The target is SirA, the sporulation inhibitor of replication protein from Oceanobacillus.

Target sequence: MYTYSIFSVKSEIAVHYFYKTSVLFRFFKEFKECPRLTYLQLQYNYVIEPLQLSLVAAYLRSLTDDVNIEKKDKYIQIFWEGKSLTIYEDGHHIELTCSSIQEAEEFFFPILRNSPGFYFVINNRLNDYGWLSVKNNKLINNQIFFSYP

Starting minibinder sequence: MTIMEIIEELRRQAKKIARIFSRYRDELSDEALEELVRRLEQIKQRLYPAMSSDDPEEIREGFKVLEVINDALNKVERELRRRRRARGGGRPPR

Folding the sequences together gives this model.
Amino acid sequence: MYTYSIFSVKSEIAVHYFYKTSVLFRFFKEFKECPRLTYLQLQYNYVIEPLQLSLVAAYLRSLTDDVNIEKKDKYIQIFWEGKSLTIYEDGHHIELTCSSIQEAEEFFFPILRNSPGFYFVINNRLNDYGWLSVKNNKLINNQIFFSYP
Amino acid sequence: MTIMEIIEELRRQAKKIARIFSRYRDELSDEALEELVRRLEQIKQRLYPAMSSDDPEEIREGFKVLEVINDALNKVERELRRRRRARGGGRPPR
């Protein structure tokens, strides 16, 4: 059983920290430990690009007929074939639970790779992290591609 | 002292600690490295209340200081872990 935390990061932040992933990892872990602290919330809102949860949920429903969706006050849970996905109502991040790394790579990550945006992924079981691989044929070097000073 | 002046002072303190580690890594004892970690955590604790503003510039500049602190913490803690492995893994105990 693998659990992933997936954060949609603002483009200007992703460009600046593209090669400083351990800095972002430490920040996201601190936020997850104490999410109610006002100053961490302010910093988090500075870093994160809000997800459009209704679009994500609609897309997941289009992938399979037997999706079970439970809407709660602060999050939406989606269950499909031993997989689970939690989308938090505040639009900040995705928690994905799956049985294998291959299942995440074959089923869920392609959805995000084909979406605009920058997604920072933490494998919570292995404490592995990094950017979701970007399907981007225009990536030549960081300075040209991420010139958002 | 303004919030921006506090943020800039904490940036200077964090950068100073990062430079001490970078220049003197092999000469610093384990106790000295642990002190650098403690001082970086102390700077972070002073930074967070100063970042309670909703001013976008203060939030942005504060996060840049947090970047310096977290990068330095990662580096010093990585060196401490390396030293612990070297003591435990340098000779088989059996």
């Amino acid at each position: 059983m693998y659990t992933y935390s997936i954060f949609s990061v603002k483009s200007e932040i992703a460009v600046h920290y593209f090669y400083k992933t351990s800095v972002l990892f430490r920040f996201f872990k601190e936020f997850k430990e104490c999410p109610r602290l006002t100053y961490l919330q302010l910093q988090y809102n500075y870093v994160i690009e809000p997800l459009q949860l209704s679009l994500v949920a609609a897309y997941l429903r289009s992938l399979t007929d037997d999706v079970n969706i439970e809407k709660k006050d602060k999050y939406i849970q989606i269950f499909w074939e031993g997989k689970s996905l939690t989308i938090y109502e505040d639009g900040h991040h995705i928690e994905l639970t799956c049985s294998s790394i291959q299942e995440a790579e074959e089923f869920f990550f392609p959805i995000l790779r084909n979406s605009p945006g920058f997604y920072f992924v933490i494998n919570n079981r292995l404490n592995d992290y990094g950017w979701l691989s970007v399907k981007n044929n225009k990536l030549i070097n960081n300075q040209i591609f991420f010139s958002y000073p | 002292m303004t919030i921006m002046e506090i943020i800039e002072e904490l940036r200077r303190q964090a950068k100073k600690i990062a430079r001490i580690f970078s220049r003197y890594r092999d000469e610093l004892s384990d106790e000295a490295l642990e002190e650098l970690v403690r001082r970086l955590e102390q700077i972070k604790q002073r930074l967070y209340p100063a970042m309670s503003s909703d001013d976008p510039e203060e939030i942005r500049e504060g996060f840049k200081v947090l970047e310096v602190i977290n990068d330095a913490l990662n580096k010093v803690e990585r060196e401490l872990r390396r030293r612990r492995r070297a003591r435990g893994g340098g000779r088989p105990p059996r």

All structures and outcomes described here are computed, not measured, and real binding may differ.

## Variant 1: p.Tyr48Leu

Binder Tyr48, in helix 2, hydrogen-bonds to target Glu30 and rests against target Tyr39 and Leu40. The thing to know about p.Tyr48Leu is that it is predicted to weaken the interaction relative to the starting design. Leucine keeps only the Tyr39 contact, probably because it has neither the ring's reach nor its hydroxyl. Tyr48 stays.

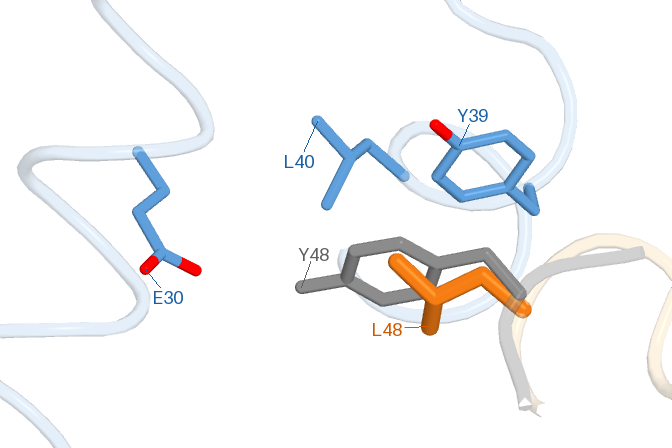
Replacement p.Tyr48Leu, with the old side chain gray, the new one orange, and target Glu30, Tyr39 and Leu40 blue. In every panel, a dashed line is a polar contact in that particular model; the text counts only contacts that most of the models share.

## Variant 2: p.Glu67Trp

Binder Glu67, in helix 3, hydrogen-bonds to the target's His16 and Tyr17, lies against its Tyr17 and Val23, and forms a salt bridge with its Lys20. The p.Glu67Trp replacement yields a binder expected to grip less firmly than the best design so far, and is dropped. Tryptophan touches Tyr17, Lys20 and Val23, and binder Asp71 also meets Val23. The bulky ring may fit too poorly to repay the lost polar bonds.

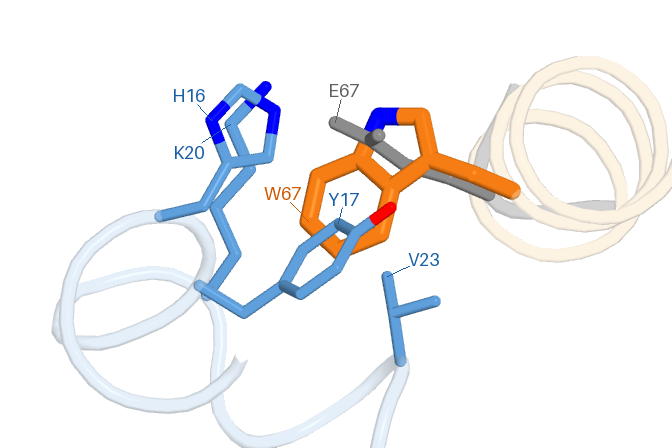
Replacement p.Glu67Trp beside target His16, Tyr17, Lys20 and Val23.

## Variant 3: p.Tyr48Phe and p.Phe63Arg

Binder Tyr48 contacts target Glu30, Tyr39 and Leu40, while binder Phe63, in helix 3, nestles among target Tyr17, Phe27, Gln43, Tyr46 and Val47. When p.Tyr48Phe and p.Phe63Arg are introduced, the modelled complex is far weaker, and neither is kept. The binder cannot be placed reliably. Putting a charge in a largely hydrophobic pocket is a plausible cause, though losing the tyrosine hydroxyl may contribute.

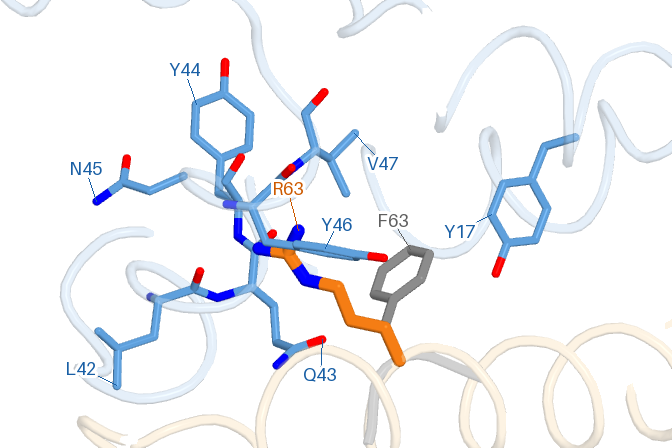
Replacement p.Phe63Arg overlaid on the earlier design's pose, near target Tyr17, Gln43, Tyr46 and Val47.

## Variant 4: p.Arg60Lys

Binder Arg60, in helix 3, leans on target Tyr46. Versus the best design so far, the p.Arg60Lys variant is predicted to be about as good a binder. Lysine makes the same contact, suggesting that either long, positive side chain serves. Arg60 stays.

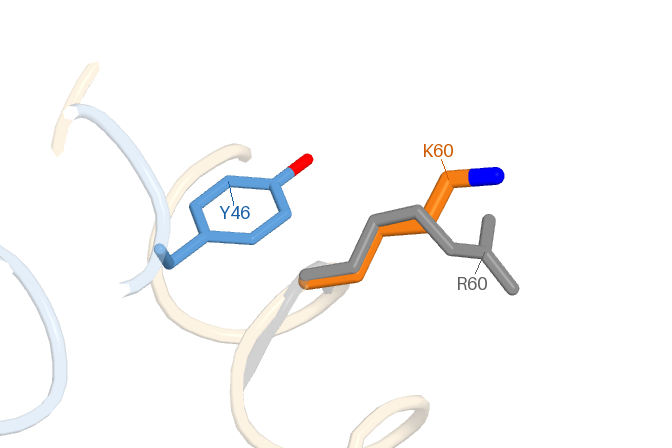
Replacement p.Arg60Lys next to target Tyr46.

## Variant 5: p.Leu66Val and p.Glu67Trp

In helix 3, binder Leu66 touches target Phe27, and binder Glu67 makes polar bonds to target His16, Tyr17 and Lys20. Next to the best design so far, this variant is computed to bind worse, and is set aside.

Valine only grazes target Gln43, while tryptophan lies against target Tyr17, Val23 and Leu24. Hydrogen bonds from binder Tyr48 to target Glu30 and from binder Ile59 to Gln43 disappear. Tryptophan is unfavorable alone, so the cost of shortening Leu66 is unclear.

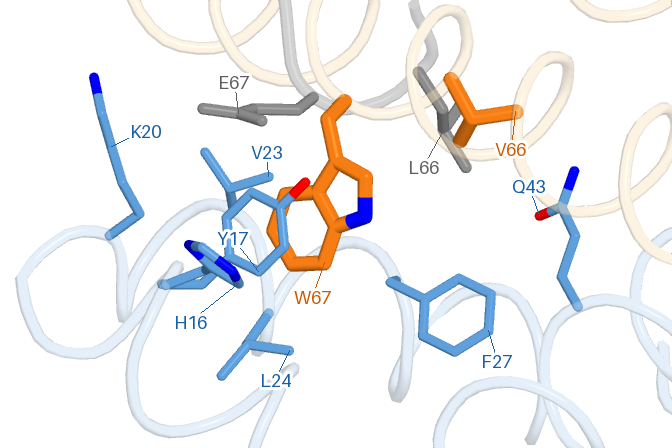
Replacements p.Leu66Val and p.Glu67Trp with target Tyr17, Val23, Leu24, Phe27 and Gln43.

## Variant 6: p.Phe63Ile and p.Asn74Glu

Binder Phe63 occupies the target's aromatic pocket, and binder Asn74, further along helix 3, hydrogen-bonds to target Ser22 and Arg26. Together, p.Phe63Ile and p.Asn74Glu are predicted to weaken the interaction greatly, and both are discarded. No dependable arrangement emerges. Isoleucine may underfill the pocket, and glutamate lacks asparagine's hydrogen-bond donor, but their effects cannot be separated.

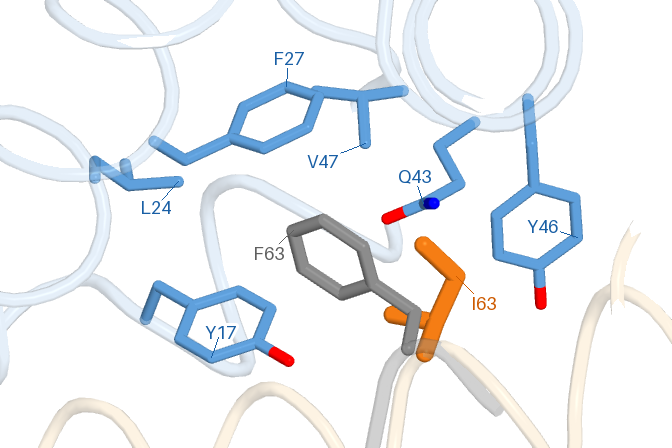
Replacement p.Phe63Ile among target Tyr17, Phe27, Tyr46 and Val47.

## Variant 7: p.Ile59Val and p.Phe63Trp

Binder Ile59, in helix 3, touches target Tyr46 and makes a backbone hydrogen bond with target Gln43, beside the pocket holding binder Phe63. These replacements yield a binder expected to grip more firmly, and both are carried forward.

Valine keeps only the Tyr46 contact. Tryptophan sits against target Tyr17, Phe27, Tyr46 and Val47, adding a hydrogen bond to Gln43 and a backbone one with Tyr17. Binder Gln45 gains a hydrogen bond to target Tyr39, and binder Tyr48 and Met51 gain interactions with Gln43. Binder Arg60 leaves Tyr46, and binder Glu67 loses its hydrogen bond to Tyr17. The larger ring with its polar NH plausibly suits the pocket, although the gain belongs to the pair.

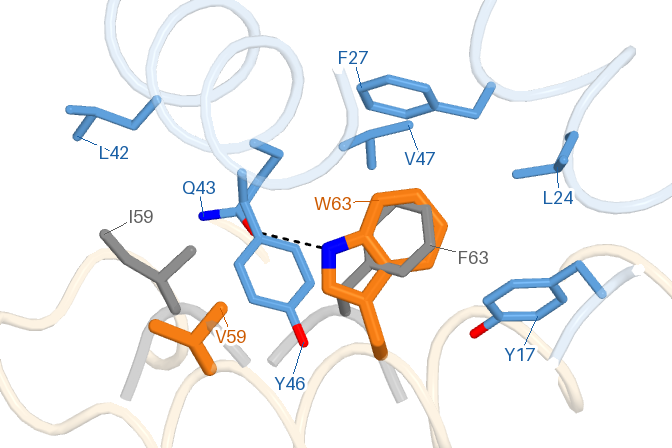
Replacements p.Ile59Val and p.Phe63Trp with target Tyr17, Phe27, Gln43 and Tyr46.

## Variant 8: p.Leu73Arg

Binder Leu73, in helix 3, lies along target Arg26. When p.Leu73Arg is introduced, the predicted complex is far weaker than with the best design so far. Its geometry is too uncertain to read contacts from, but repulsion between the arginines is a likely cause. Leu73 stays.

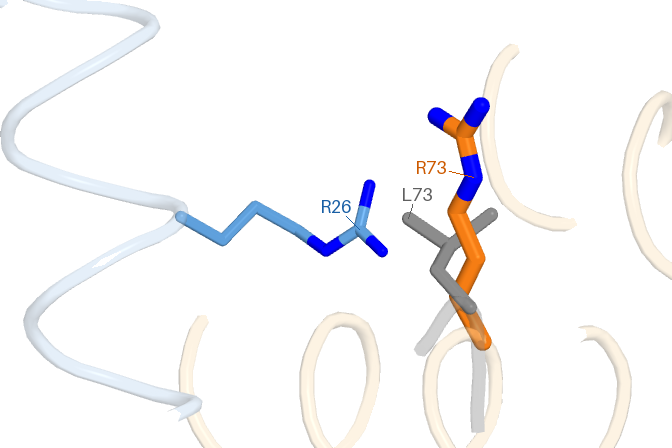
Replacement p.Leu73Arg beside target Arg26.

## Variant 9: p.Ser52Leu

Binder Ser52, in a loop, just brushes target Tyr39, Leu42 and Gln43. Versus the best design so far, p.Ser52Leu gives a much weaker predicted binder and is dropped. Leucine settles on target Thr38 and Tyr39, and binder Trp63 adds contacts, but the recent gains at binder Gln45, Tyr48 and Met51 vanish. Extra bulk here may displace neighboring residues.

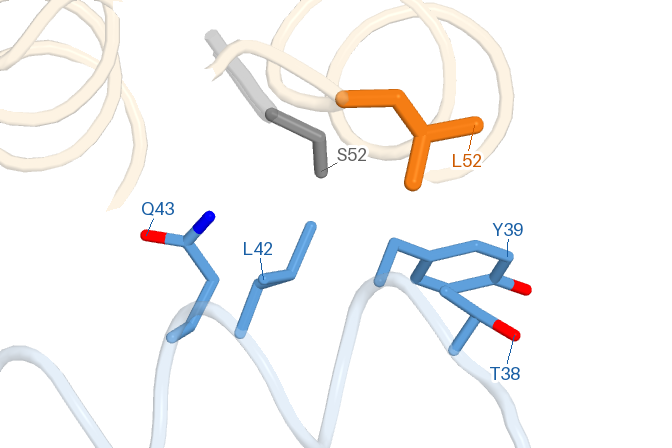
Replacement p.Ser52Leu near target Thr38, Tyr39, Leu42 and Gln43.

## Variant 10: p.Asn74Leu

Binder Asn74 hydrogen-bonds to target Arg26 and to the side chain and backbone of target Ser22. Next to the best design so far, the p.Asn74Leu variant is modelled to bind far worse. Leucine touches Ser22 without those bonds, and binder Gln45 and Asn70 lose contacts too. This site seems to need a compact polar group, and Asn74 stays.

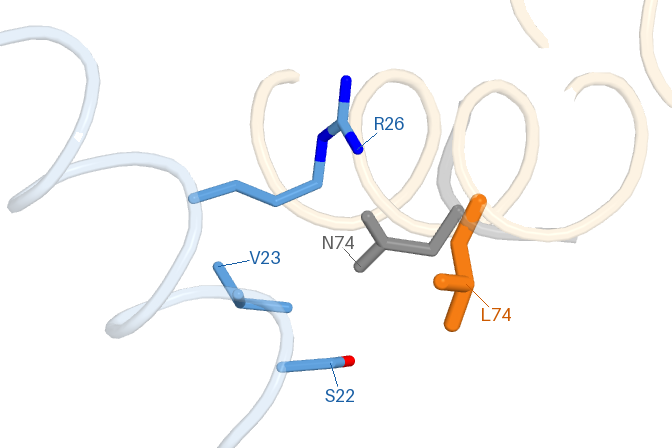
Replacement p.Asn74Leu with target Ser22, Val23 and Arg26.

## Variant 11: p.Asn70Tyr and p.Asn74Trp

Binder Asn70 rests on target Val23 and Arg26, a helical turn from binder Asn74 and its bonds to target Ser22 and Arg26. The thing to know about this pair is that it sharply weakens the predicted interaction, so neither replacement is kept.

Tyrosine contacts target Arg26, Phe27 and Glu30, hydrogen-bonding to the last, while tryptophan merely skims Arg26. Binder Glu41 loses its salt bridge to Arg26. The new contacts apparently cannot offset the lost polar bonds.

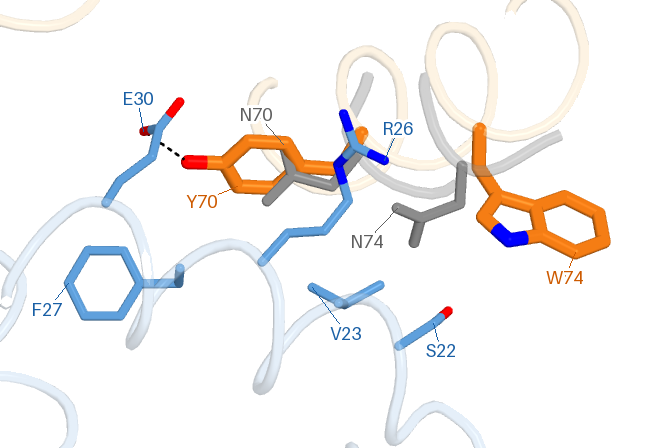
Replacements p.Asn70Tyr and p.Asn74Trp with target Ser22, Arg26, Phe27 and Glu30.

## Variant 12: p.Lys44Glu

Binder Lys44, in helix 2, forms a salt bridge with target Glu30 but sits near the like charge of target Arg26. The p.Lys44Glu replacement yields a binder computed to grip more firmly than the best design so far, and is carried forward.

Glutamate pairs with Arg26, probably turning repulsion into attraction. Binder Gln45 switches its hydrogen bond from target Tyr39 to Glu30, while binder Tyr48 loses its Glu30 hydrogen bond and its contact with target Gln43. Binder Trp63 now also reaches target Val23 and Leu24.

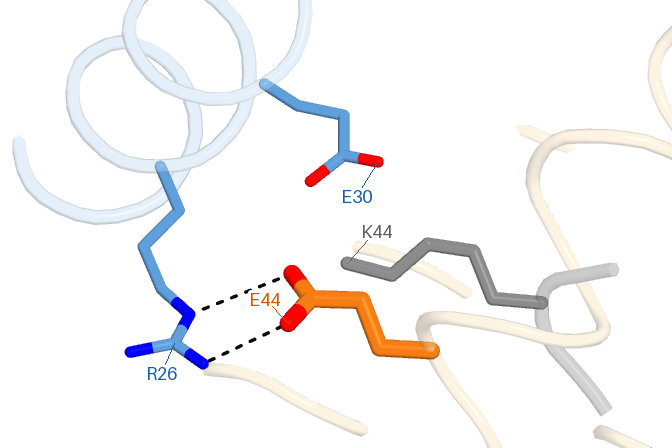
Replacement p.Lys44Glu beside target Arg26 and Glu30.

## Variant 13: p.Tyr48His and p.Pro49Phe

Binder Tyr48 now lies against target Glu30, Tyr39 and Leu40, and its helix 2 neighbor Pro49 touches Tyr39. When both replacements are introduced, the modelled complex is much weaker, and they are discarded. Histidine keeps Tyr39 and hydrogen-bonds to target Gln43, but phenylalanine finds no lasting partner, and binder Gln45 and Met51 lose hydrogen bonds. Either replacement could spoil the fit around Tyr39.

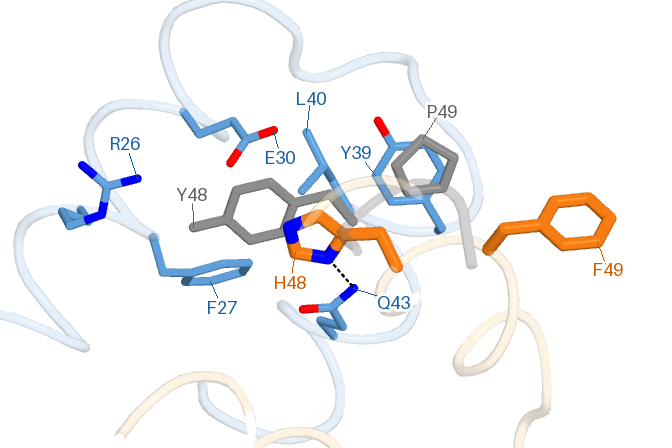
Replacements p.Tyr48His and p.Pro49Phe near target Glu30, Tyr39, Leu40 and Gln43.

## Variant 14: p.Glu41Asp and p.Val59Trp

Binder Glu41, in helix 2, forms a salt bridge with target Arg26, and binder Val59 touches target Tyr46. Versus the best design so far, this variant is expected to be the weaker binder, and is not kept. Aspartate hardly reaches Arg26, while tryptophan meets target Gln43 and Tyr46. The lost salt bridge may be responsible, though the added bulk could also matter.

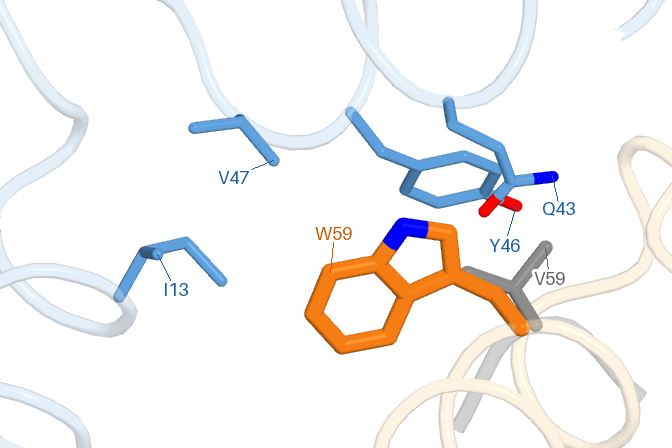
Replacement p.Val59Trp with target Ile13, Gln43, Tyr46 and Val47.

## Variant 15: p.Glu44Asp

Binder Glu44 pairs with target Arg26. Next to the best design so far, the p.Glu44Asp variant is predicted to bind far worse. Aspartate makes no stable target contact, although binder Asn70, Asn74 and Glu77 pick up polar bonds to Arg26. With the charge unchanged, shorter reach is the likely problem. Glu44 stays.

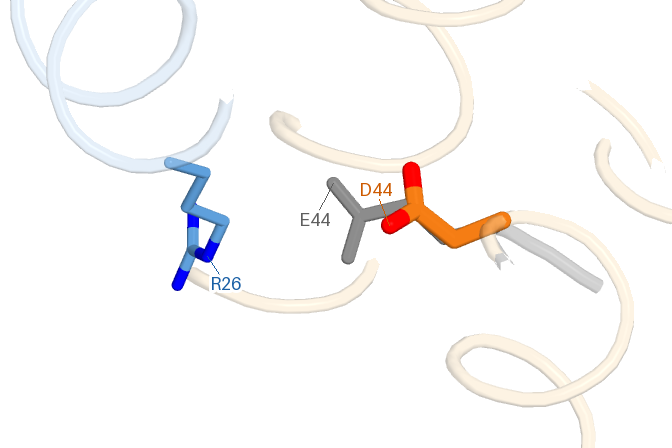
Replacement p.Glu44Asp near target Arg26.

## Variant 16: p.Val59Ile and p.Glu67Met

Binder Val59 touches target Tyr46, while binder Glu67, in the current design, bonds to target His16, Tyr17 and Lys20. These replacements leave the predicted interaction about the same, and are not adopted.

Isoleucine contacts target Leu42, Gln43 and Tyr46, and methionine lies along Tyr17 and Lys20. Binder Tyr48 and Trp63 gain backbone hydrogen bonds, and binder Arg60 returns to Tyr46. These gains may balance the loss of glutamate's polar bonds.

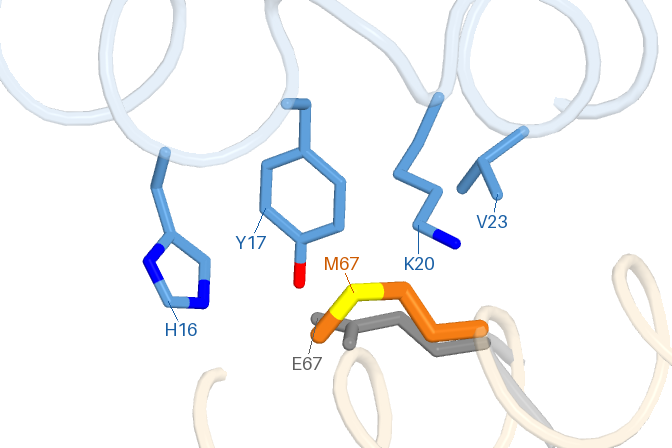
Replacement p.Glu67Met beside target His16, Tyr17, Lys20 and Val23.

## Variant 17: p.Trp63Val

Binder Trp63 is surrounded by target Tyr17, Val23, Leu24, Phe27, Tyr46 and Val47, and hydrogen-bonds to target Gln43. The p.Trp63Val replacement yields a binder expected to grip far less firmly, and is rejected. No trustworthy placement is found, probably because valine leaves much of the pocket empty.

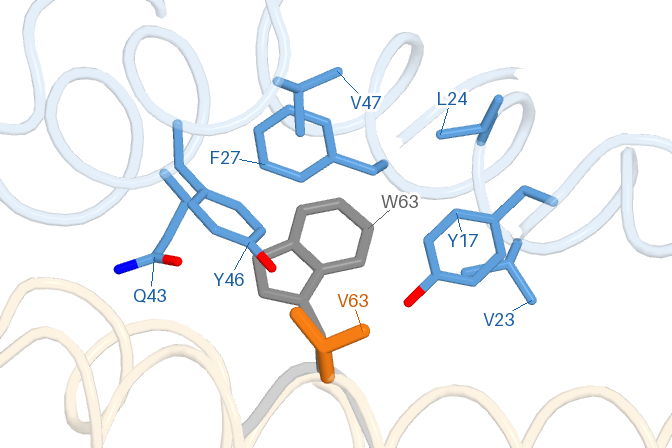
Replacement p.Trp63Val overlaid on the earlier design's pose, among target Tyr17, Phe27, Gln43 and Tyr46.

## What SirA wants from a binder

The best design overall carries p.Lys44Glu, p.Ile59Val and p.Phe63Trp. It is predicted to bind far better than the start, with a confidently modelled interface.

Final sequence: MTIMEIIEELRRQAKKIARIFSRYRDELSDEALEELVRRLEQIEQRLYPAMSSDDPEEVREGWKVLEVINDALNKVERELRRRRRARGGGRPPR

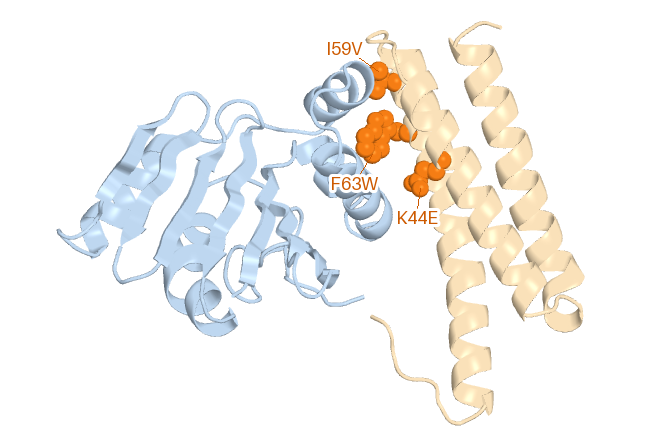
The final complex, with the target pale blue, the binder pale orange, and side chains that differ from the start as orange spheres.

The predictions favor a large aromatic residue at binder position 63, tryptophan in the best design, filling the pocket lined by target Tyr17, Phe27 and Tyr46. Every variant with an aliphatic or charged residue there fares far worse. Around target Arg26, they favor glutamate's charge and reach at binder position 44 and probably 41, with leucine at 73. Shorter acids and positive charges are best avoided there.

They also favor keeping binder Asn74 for hydrogen bonding to target Ser22, binder Tyr48 and Pro49 against target Tyr39, and the small Ser52 in the binder's loop. Binder positions 59 and 67 appear more tolerant, accepting isoleucine and methionine together. Outside the pocket, added bulk is generally disfavored, even when it creates new contacts.